Q: The target is ADP-ribosyl-(dinitrogen reductase) hydrolase from Acinetobacter: MTCDEPDLEFHFSTQILQKLDEKHGVTIEEVYEAFDNSDGRTLIDTREKHKSNPPTEWFISQTRKGRSLKICYVFDPDTNTIFVKTAYEPNQEEVRIFNKYA

The starting nanobody, numbered sequentially like the target, is: QVQLQESGGGLVQPGGSLRLSCAASGFTFKYYGMYWVRQAPEKGLEWVSSIMASQNRTYYKDSVKGRFTVSRDNAKNTLYLQMNSLKPEDAAQYYCARIAEGGDSGERHEYRGQGTQVTVSS

Co-folded model of the target and the binder:
Amino acid sequence: MTCDEPDLEFHFSTQILQKLDEKHGVTIEEVYEAFDNSDGRTLIDTREKHKSNPPTEWFISQTRKGRSLKICYVFDPDTNTIFVKTAYEPNQEEVRIFNKYA
Amino acid sequence: QVQLQESGGGLVQPGGSLRLSCAASGFTFKYYGMYWVRQAPEKGLEWVSSIMASQNRTYYKDSVKGRFTVSRDNAKNTLYLQMNSLKPEDAAQYYCARIAEGGDSGERHEYRGQGTQVTVSS
């Protein structure tokens, strides 16, 4: 039995929870569903100023009810934790980029 | 500079097994998701399996689920693909890849090795 990797955790800051609810109308459950439905392909956000600090990644997936969501997160391998940065319905250009490059 | 080197391909009979390796350098391996793609003659690249930076998150193309296992060793900067119960349709050049860049700026940079050949024949 391997014992060195902690269980995978998700982290949502208070500010992120408020943004998801108030600005985007996205629930934590929808975010979990989008992660569960993903095939694991992601892209690195090229807008990030410091690429050497764990990169910001994003992907597009669907909730159980078929809602398309773009999820942005940072993964910390030392704590095995996904820090969710935002989640919202992607625009057509973001869908095109994901489908073409991911 | 990102470098990826695949190895472990070869010739096997149907039902046989192979273990592919991918040695990575030029980036902080533990921060990045990795994946395997394959290309058979006259076909496009086909995604096979992904493993995220978290080793708990693995994903498989439906046709290889239960037969292939992706894993990584972050201490050795190495990605693996254990292939069991190989079928003729699995014959292809296999490539490991790091997750690509693709933000709103439209920048794209693919990180993929030279590949290793898997041949399945009697």
């Amino acid at each position: 039995m391997t014992c060195d990797e902690p269980d995978l955790e998700f982290h949502f800051s208070t500010q992120i929870l408020q943004k998801l609810d108030e600005k985007h109308g996205v629930t934590i459950e929808e975010v979990y569903e989008a992660f569960d439905n993903s095939d694991g392909r992601t892209l690195i956000d090229t807008r990030e100023k410091h690429k050497s600090n764990p990169p910001t990644e994003w992907f597009i997936s669907q909730t159980r009810k078929g809602r398309s969501l773009k999820i942005c997160y940072v993964f910390d391998p030392d704590t095995n934790t996904i820090f969710v940065k935002t989640a919202y319905e992607p625009n057509q250009e973001e869908v095109r980029i994901f489908n073409k490059y991911a | 500079q990102v470098q990826l080197q695949e190895s472990g391909g070869g010739l096997v009979q149907p039902g046989g097994s192979l273990r592919l390796s991918c040695a990575a350098s030029g980036f902080t391996f533990k921060y990045y998701g990795m994946y395997w793609v394959r290309q058979a003659p006259e076909k496009g690249l086909e995604w096979v399996s992904s493993i995220m930076a978290s080793q708990n998150r693995t994903y498989y193309k439906d046709s290889v689920k239960g037969r292939f296992t992706v894993s990584r060793d972050n201490a050795k900067n190495t990605l693996y693909l254990q292939m069991n119960s190989l079928k003729p349709e699995d014959a292809a050049q296999y490539y490991c890849a790091r997750i690509a860049e693709g933000g709103d700026s439209g920048e794209r940079h693919e990180y993929r090795g030279q590949g290793t050949q898997v041949t399945v024949s009697s």

A: Every structure and effect described here is a computed prediction, with no experiment to confirm it.

Q: What does changing the binder's Ser54 to Asn, in CDR2, do?

A: The predicted effect is negative. Serine hydrogen-bonds to the target's Glu5 and Asn80 and rests against Phe75. The mutant has no reliably modelled placement, so the cause is unclear.

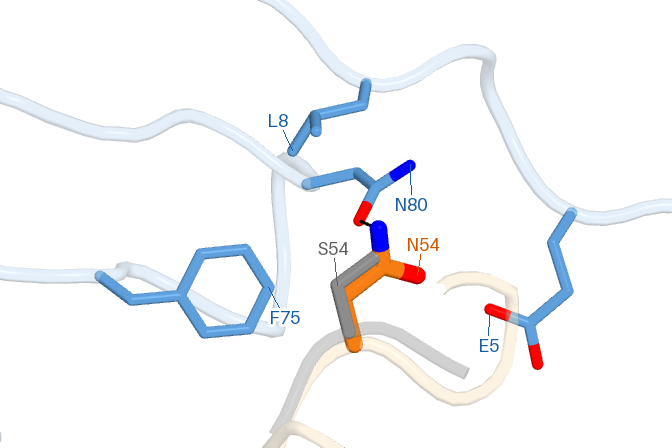
Ser54 to Asn, with the old side chain gray, the new one orange, and target residues Glu5, Leu8, Phe75 and Asn80 blue. Here and below, any dashes link polar atoms that lie close in one sampled model; the text goes by what most predictions agree on, which may be fewer bonds.

Q: And Ser54 to Phe?

A: Predicted binding is about unchanged, so serine stays. The ring trades serine's hydrogen bonds for contact with a hydrophobic patch on the target: Leu8, Phe35, Tyr73, Phe75 and Ile82. Nearby binder contacts also shift, and the gains and losses may cancel.

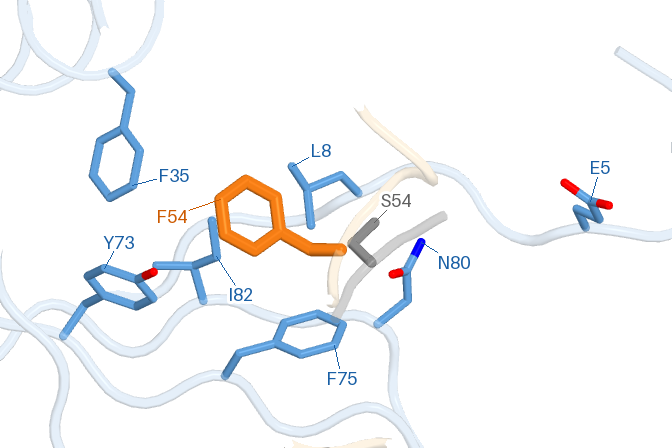
Ser54 to Phe, with target Glu5, Leu8, Phe35, Tyr73, Phe75, Asn80 and Ile82.

Q: What about Ile99 to Leu, in CDR3?

A: This substitution is predicted to weaken binding. Isoleucine lies against the target's Ile44 and Glu57, while leucine's contacts are uncertain. The residues are the same size, which suggests that the position of the branch matters.

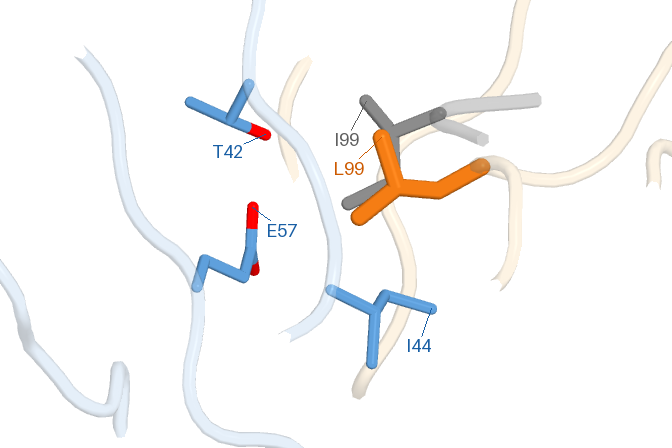
Ile99 to Leu, near target Thr42, Ile44 and Glu57.

Q: How does Tyr31 to Val, in CDR1, fare?

A: It gives a predicted loss. Tyrosine sits against the target's Pro54 and Pro77, and aromatic rings pair well with proline. Valine may be too short to bridge them, though the mutant's geometry is unreliable.

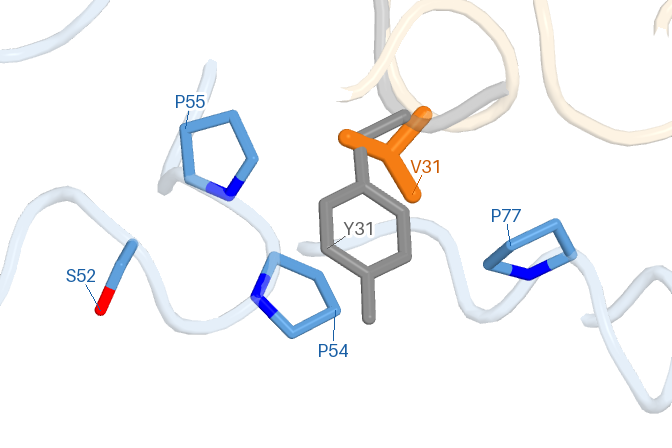
Tyr31 to Val, overlaid on the parent's pose, with target Ser52, Pro54, Pro55 and Pro77.

Q: What happens with Ser50 to Met, in CDR2?

A: The mutant is predicted to bind far more weakly. The small serine fits against the target's Gly40, where a close backbone approach probably leaves little room for methionine. No dependable complex emerges to check this.

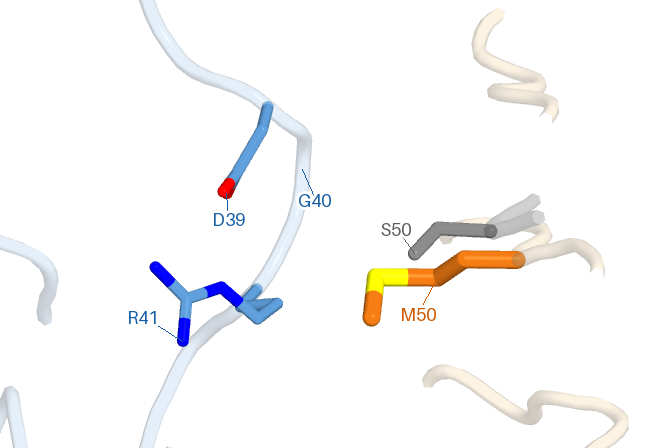
Ser50 to Met, beside target Asp39, Gly40 and Arg41.

Q: And Ala100 to Val, in CDR3?

A: The predicted loss is large. Alanine's backbone hydrogen-bonds to that of the target's Ile44. The mutant cannot be placed with confidence, but a branched side chain may crowd this pairing.

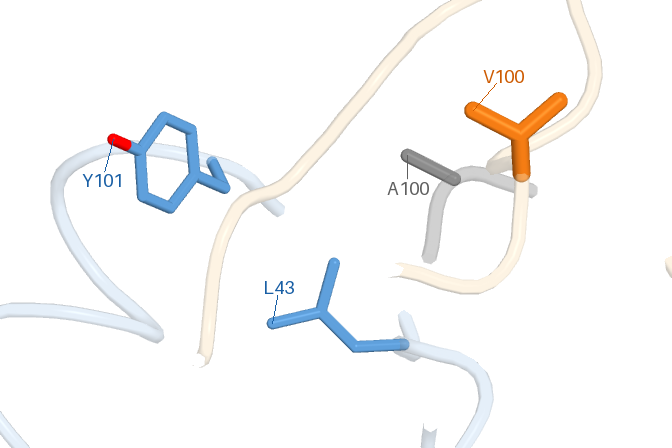
Ala100 to Val, overlaid on the parent's pose, with target Leu43 and Tyr101.

Q: What about its neighbour, Glu101 to Tyr?

A: That is predicted to diminish binding sharply. Glutamate lies along the target's Ile44 and Thr46 and forms a salt bridge with Lys51. Tyrosine removes the charge and adds bulk; without a trustworthy structure, either could be responsible.

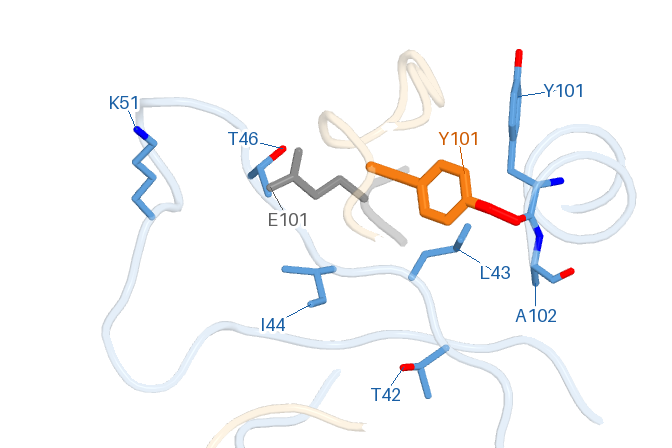
Binder Glu101 to Tyr, with target residues including Ile44, Thr46 and Lys51.

Q: What does Ser54 to Ile do?

A: It is predicted to boost binding greatly, and this mutant becomes the parent sequence for later comparisons. Isoleucine gives up serine's hydrogen bonds, keeps contact with the target's Phe75 and reaches Leu8 and Ile82. Elsewhere, binder Gln55, Arg57 and Tyr59 shed contacts, while the Gly106 backbone gains a hydrogen bond to target Tyr101. Given the asparagine and phenylalanine results, the patch seems to favor a hydrophobic side chain of moderate size.

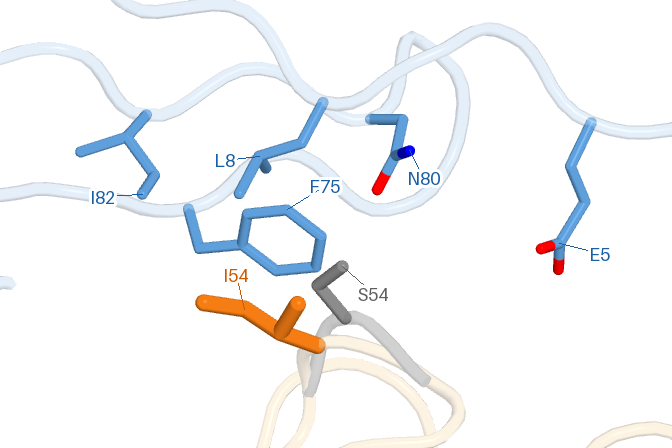
Ser54 to Ile, with target Glu5, Leu8, Phe75, Asn80 and Ile82.

Q: How does Tyr59 to Ala, in CDR2, compare?

A: The predicted effect is negative. Tyrosine covers the target's Asp39 and Gly40, whereas alanine reaches only Asp39. Binder Arg57 picks up contacts with target Phe35, apparently too little to make up for the missing ring.

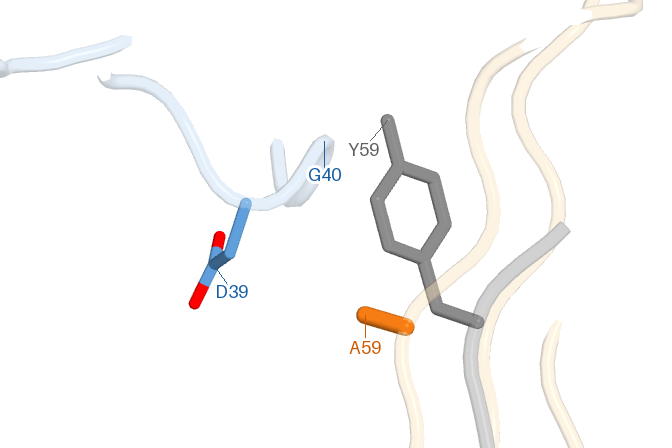
Tyr59 to Ala, beside target Asp39 and Gly40.

Q: And Lys30 to Tyr, in CDR1?

A: This brings a predicted gain and joins the parent sequence. Lysine touches the target's Pro77 and forms a salt bridge with Asp78. Tyrosine lies against both and hydrogen-bonds to Asp78, so a ring with a polar tip may suit this loop better. Binder Tyr35 also gains a hydrogen bond to the backbone of target Thr42.

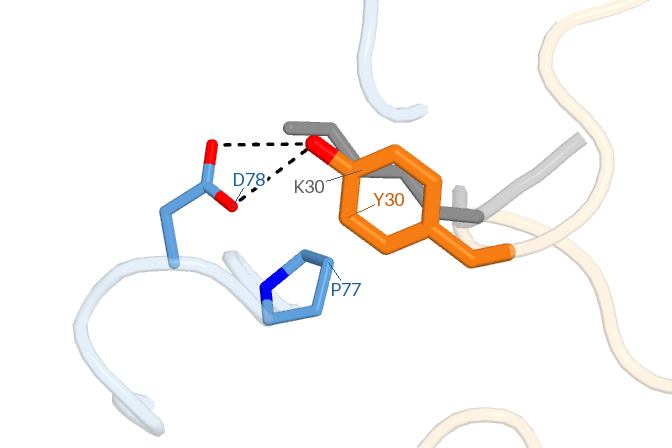
Lys30 to Tyr, beside target Pro77 and Asp78.

Q: What comes of Gly102 to Val, in CDR3?

A: The predicted effect is roughly neutral, and glycine stays. Valine keeps the backbone pairing with the target's Ile44, swaps a hydrogen bond to Trp58 for bonding to Thr46, and meets Leu43 and Ile97. The contacts do not explain why these additions bring no benefit.

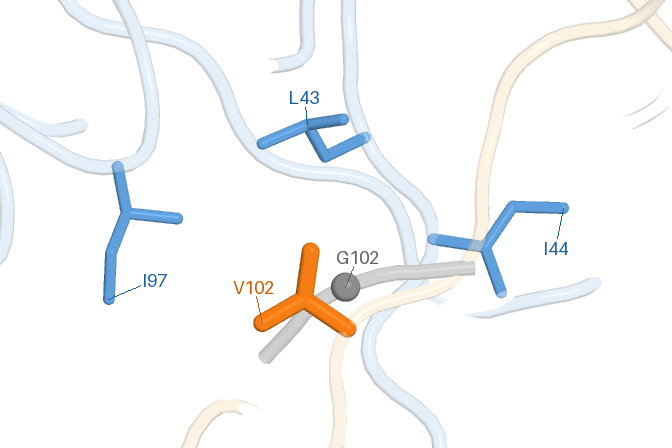
Gly102 to Val, with target Leu43, Ile44 and Ile97.

Q: And Asp104 to Asn, in the same loop?

A: Predicted binding hardly moves, so the parent sequence keeps aspartate. It forms a salt bridge with the target's Arg47 but also sits against the negative Glu94, whereas asparagine only grazes Thr46. Losing an attraction and a repulsion together may balance out.

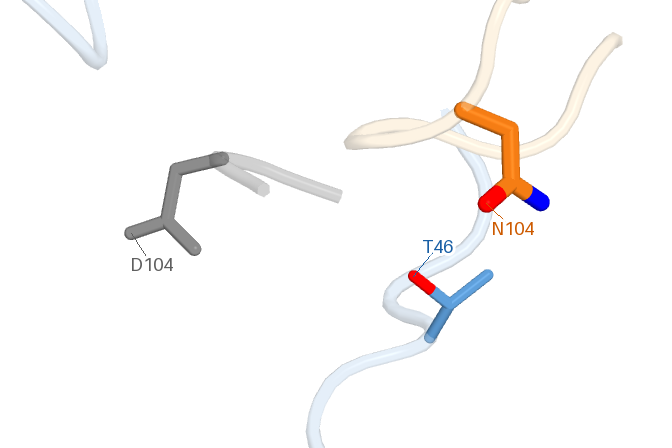
Asp104 to Asn, with the parent overlaid on the mutant's pose near target Thr46.

Q: What about Arg108 to Val, also in CDR3?

A: The mutant is predicted to bind more tightly and becomes the parent sequence. Both side chains contact the target's Tyr101, and binder Tyr35 now also meets target Arg41. Compact valine may be less costly to hold against the ring than flexible, charged arginine, though the contacts leave this open.

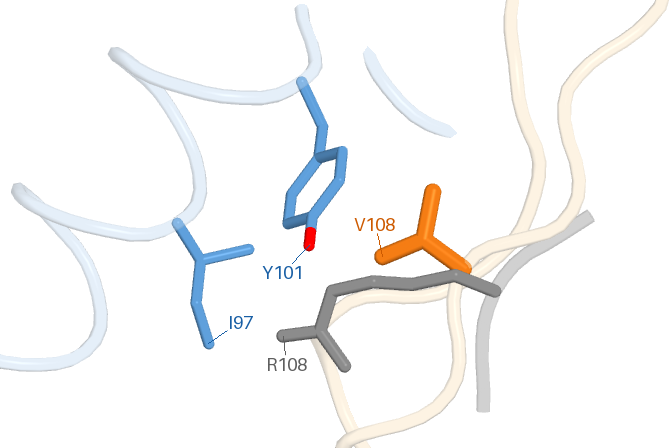
Arg108 to Val, near target Ile97 and Tyr101.

Q: How does Ile54 to Arg fare?

A: It is predicted to weaken binding severely. In the parent sequence, isoleucine nestles among the target's Leu8, Tyr73, Phe75 and Ile82. Arginine's placement is uncertain, but burying a long, charged side chain there would probably be costly.

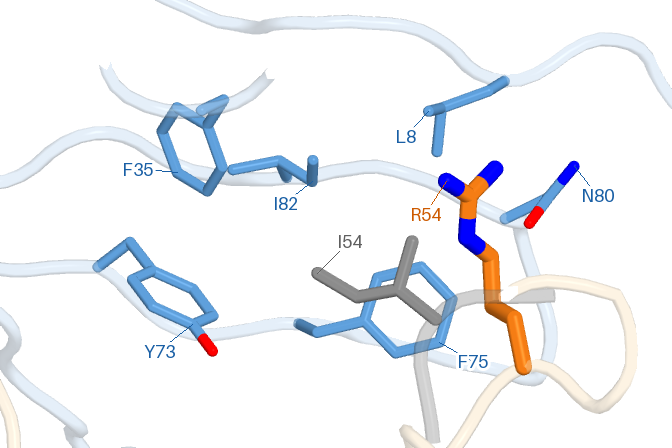
Ile54 to Arg, overlaid on the parent's pose, with target Leu8, Phe35, Tyr73, Phe75, Asn80 and Ile82.

Q: What does Ile99 to Phe do?

A: A large predicted loss follows. Phenylalanine leaves isoleucine's partners, target Ile44 and Glu57, for target Tyr101. Backbone pairing with Ile44 also slips from binder Ala100 and Gly102 to Phe99 and Glu101. Together with the leucine result, this suggests that isoleucine's shape helps seat CDR3.

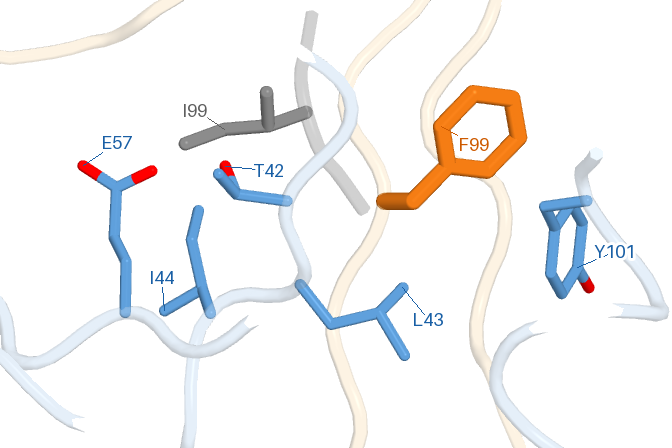
Ile99 to Phe, with target Thr42, Leu43, Ile44, Glu57 and Tyr101.

Q: And Val108 to Pro?

A: This substitution is predicted to diminish binding. Proline keeps valine's contact with the target's Tyr101 and adds Ile97. Binder Glu107 gains a salt bridge to target Arg96 and a hydrogen bond to Tyr101, but approaches the target's negative Glu93. That repulsion, or proline's rigid backbone, may outweigh the additions.

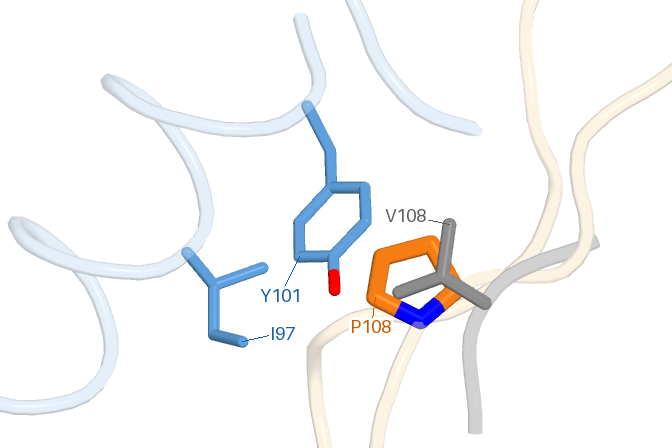
Val108 to Pro, near target Ile97 and Tyr101.

Q: What about Tyr35 to Met, in CDR1?

A: The predicted effect is strongly negative. Tyrosine leans on the target's Arg41 and hydrogen-bonds to the Thr42 backbone. Methionine has neither ring nor hydroxyl, a plausible cause, although its own contacts cannot be assigned reliably.

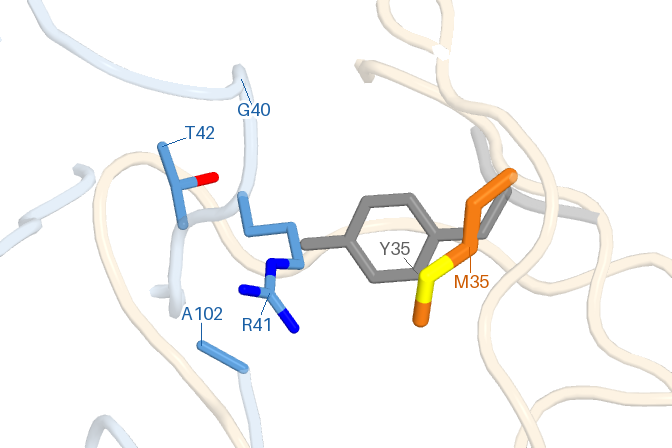
Tyr35 to Met, overlaid on the parent's pose, with target Gly40, Arg41, Thr42 and Ala102.

Q: Which design ranks highest overall?

A: The one carrying Lys30 to Tyr, Ser54 to Ile and Arg108 to Val, which is predicted to bind far more tightly than the start, with a confidently modelled interface.

Its sequence is: QVQLQESGGGLVQPGGSLRLSCAASGFTFYYYGMYWVRQAPEKGLEWVSSIMAIQNRTYYKDSVKGRFTVSRDNAKNTLYLQMNSLKPEDAAQYYCARIAEGGDSGEVHEYRGQGTQVTVSS

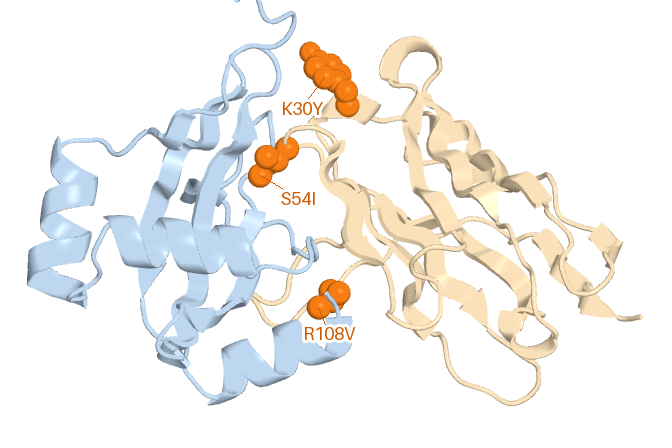
The whole final complex, target pale blue and binder pale orange, with side chains that differ from the start as orange spheres.

Q: What does this target want from a binder?

A: The predictions favor a medium-sized hydrophobic residue, isoleucine, at binder position 54, facing the target's Leu8, Tyr73, Phe75 and Ile82. They favor tyrosines against the target's loops: binder positions 30 and 31 around Pro77, and 35 and 59 along the stretch from Asp39 to Thr42. In CDR3 they favor backbone pairing with target Ile44, supported by Ile99, a small Ala100 and Glu101, plus valine at 108 against target Tyr101. Binder positions 102 and 104 appear more tolerant.

They argue against extra bulk at binder positions 50 and 100, leucine or phenylalanine at 99, tyrosine at 101, asparagine or arginine at 54, proline at 108, and removing the rings at 31, 35 or 59. A side chain whose shape and chemistry fit the site appears to matter more than one that simply touches more of the target.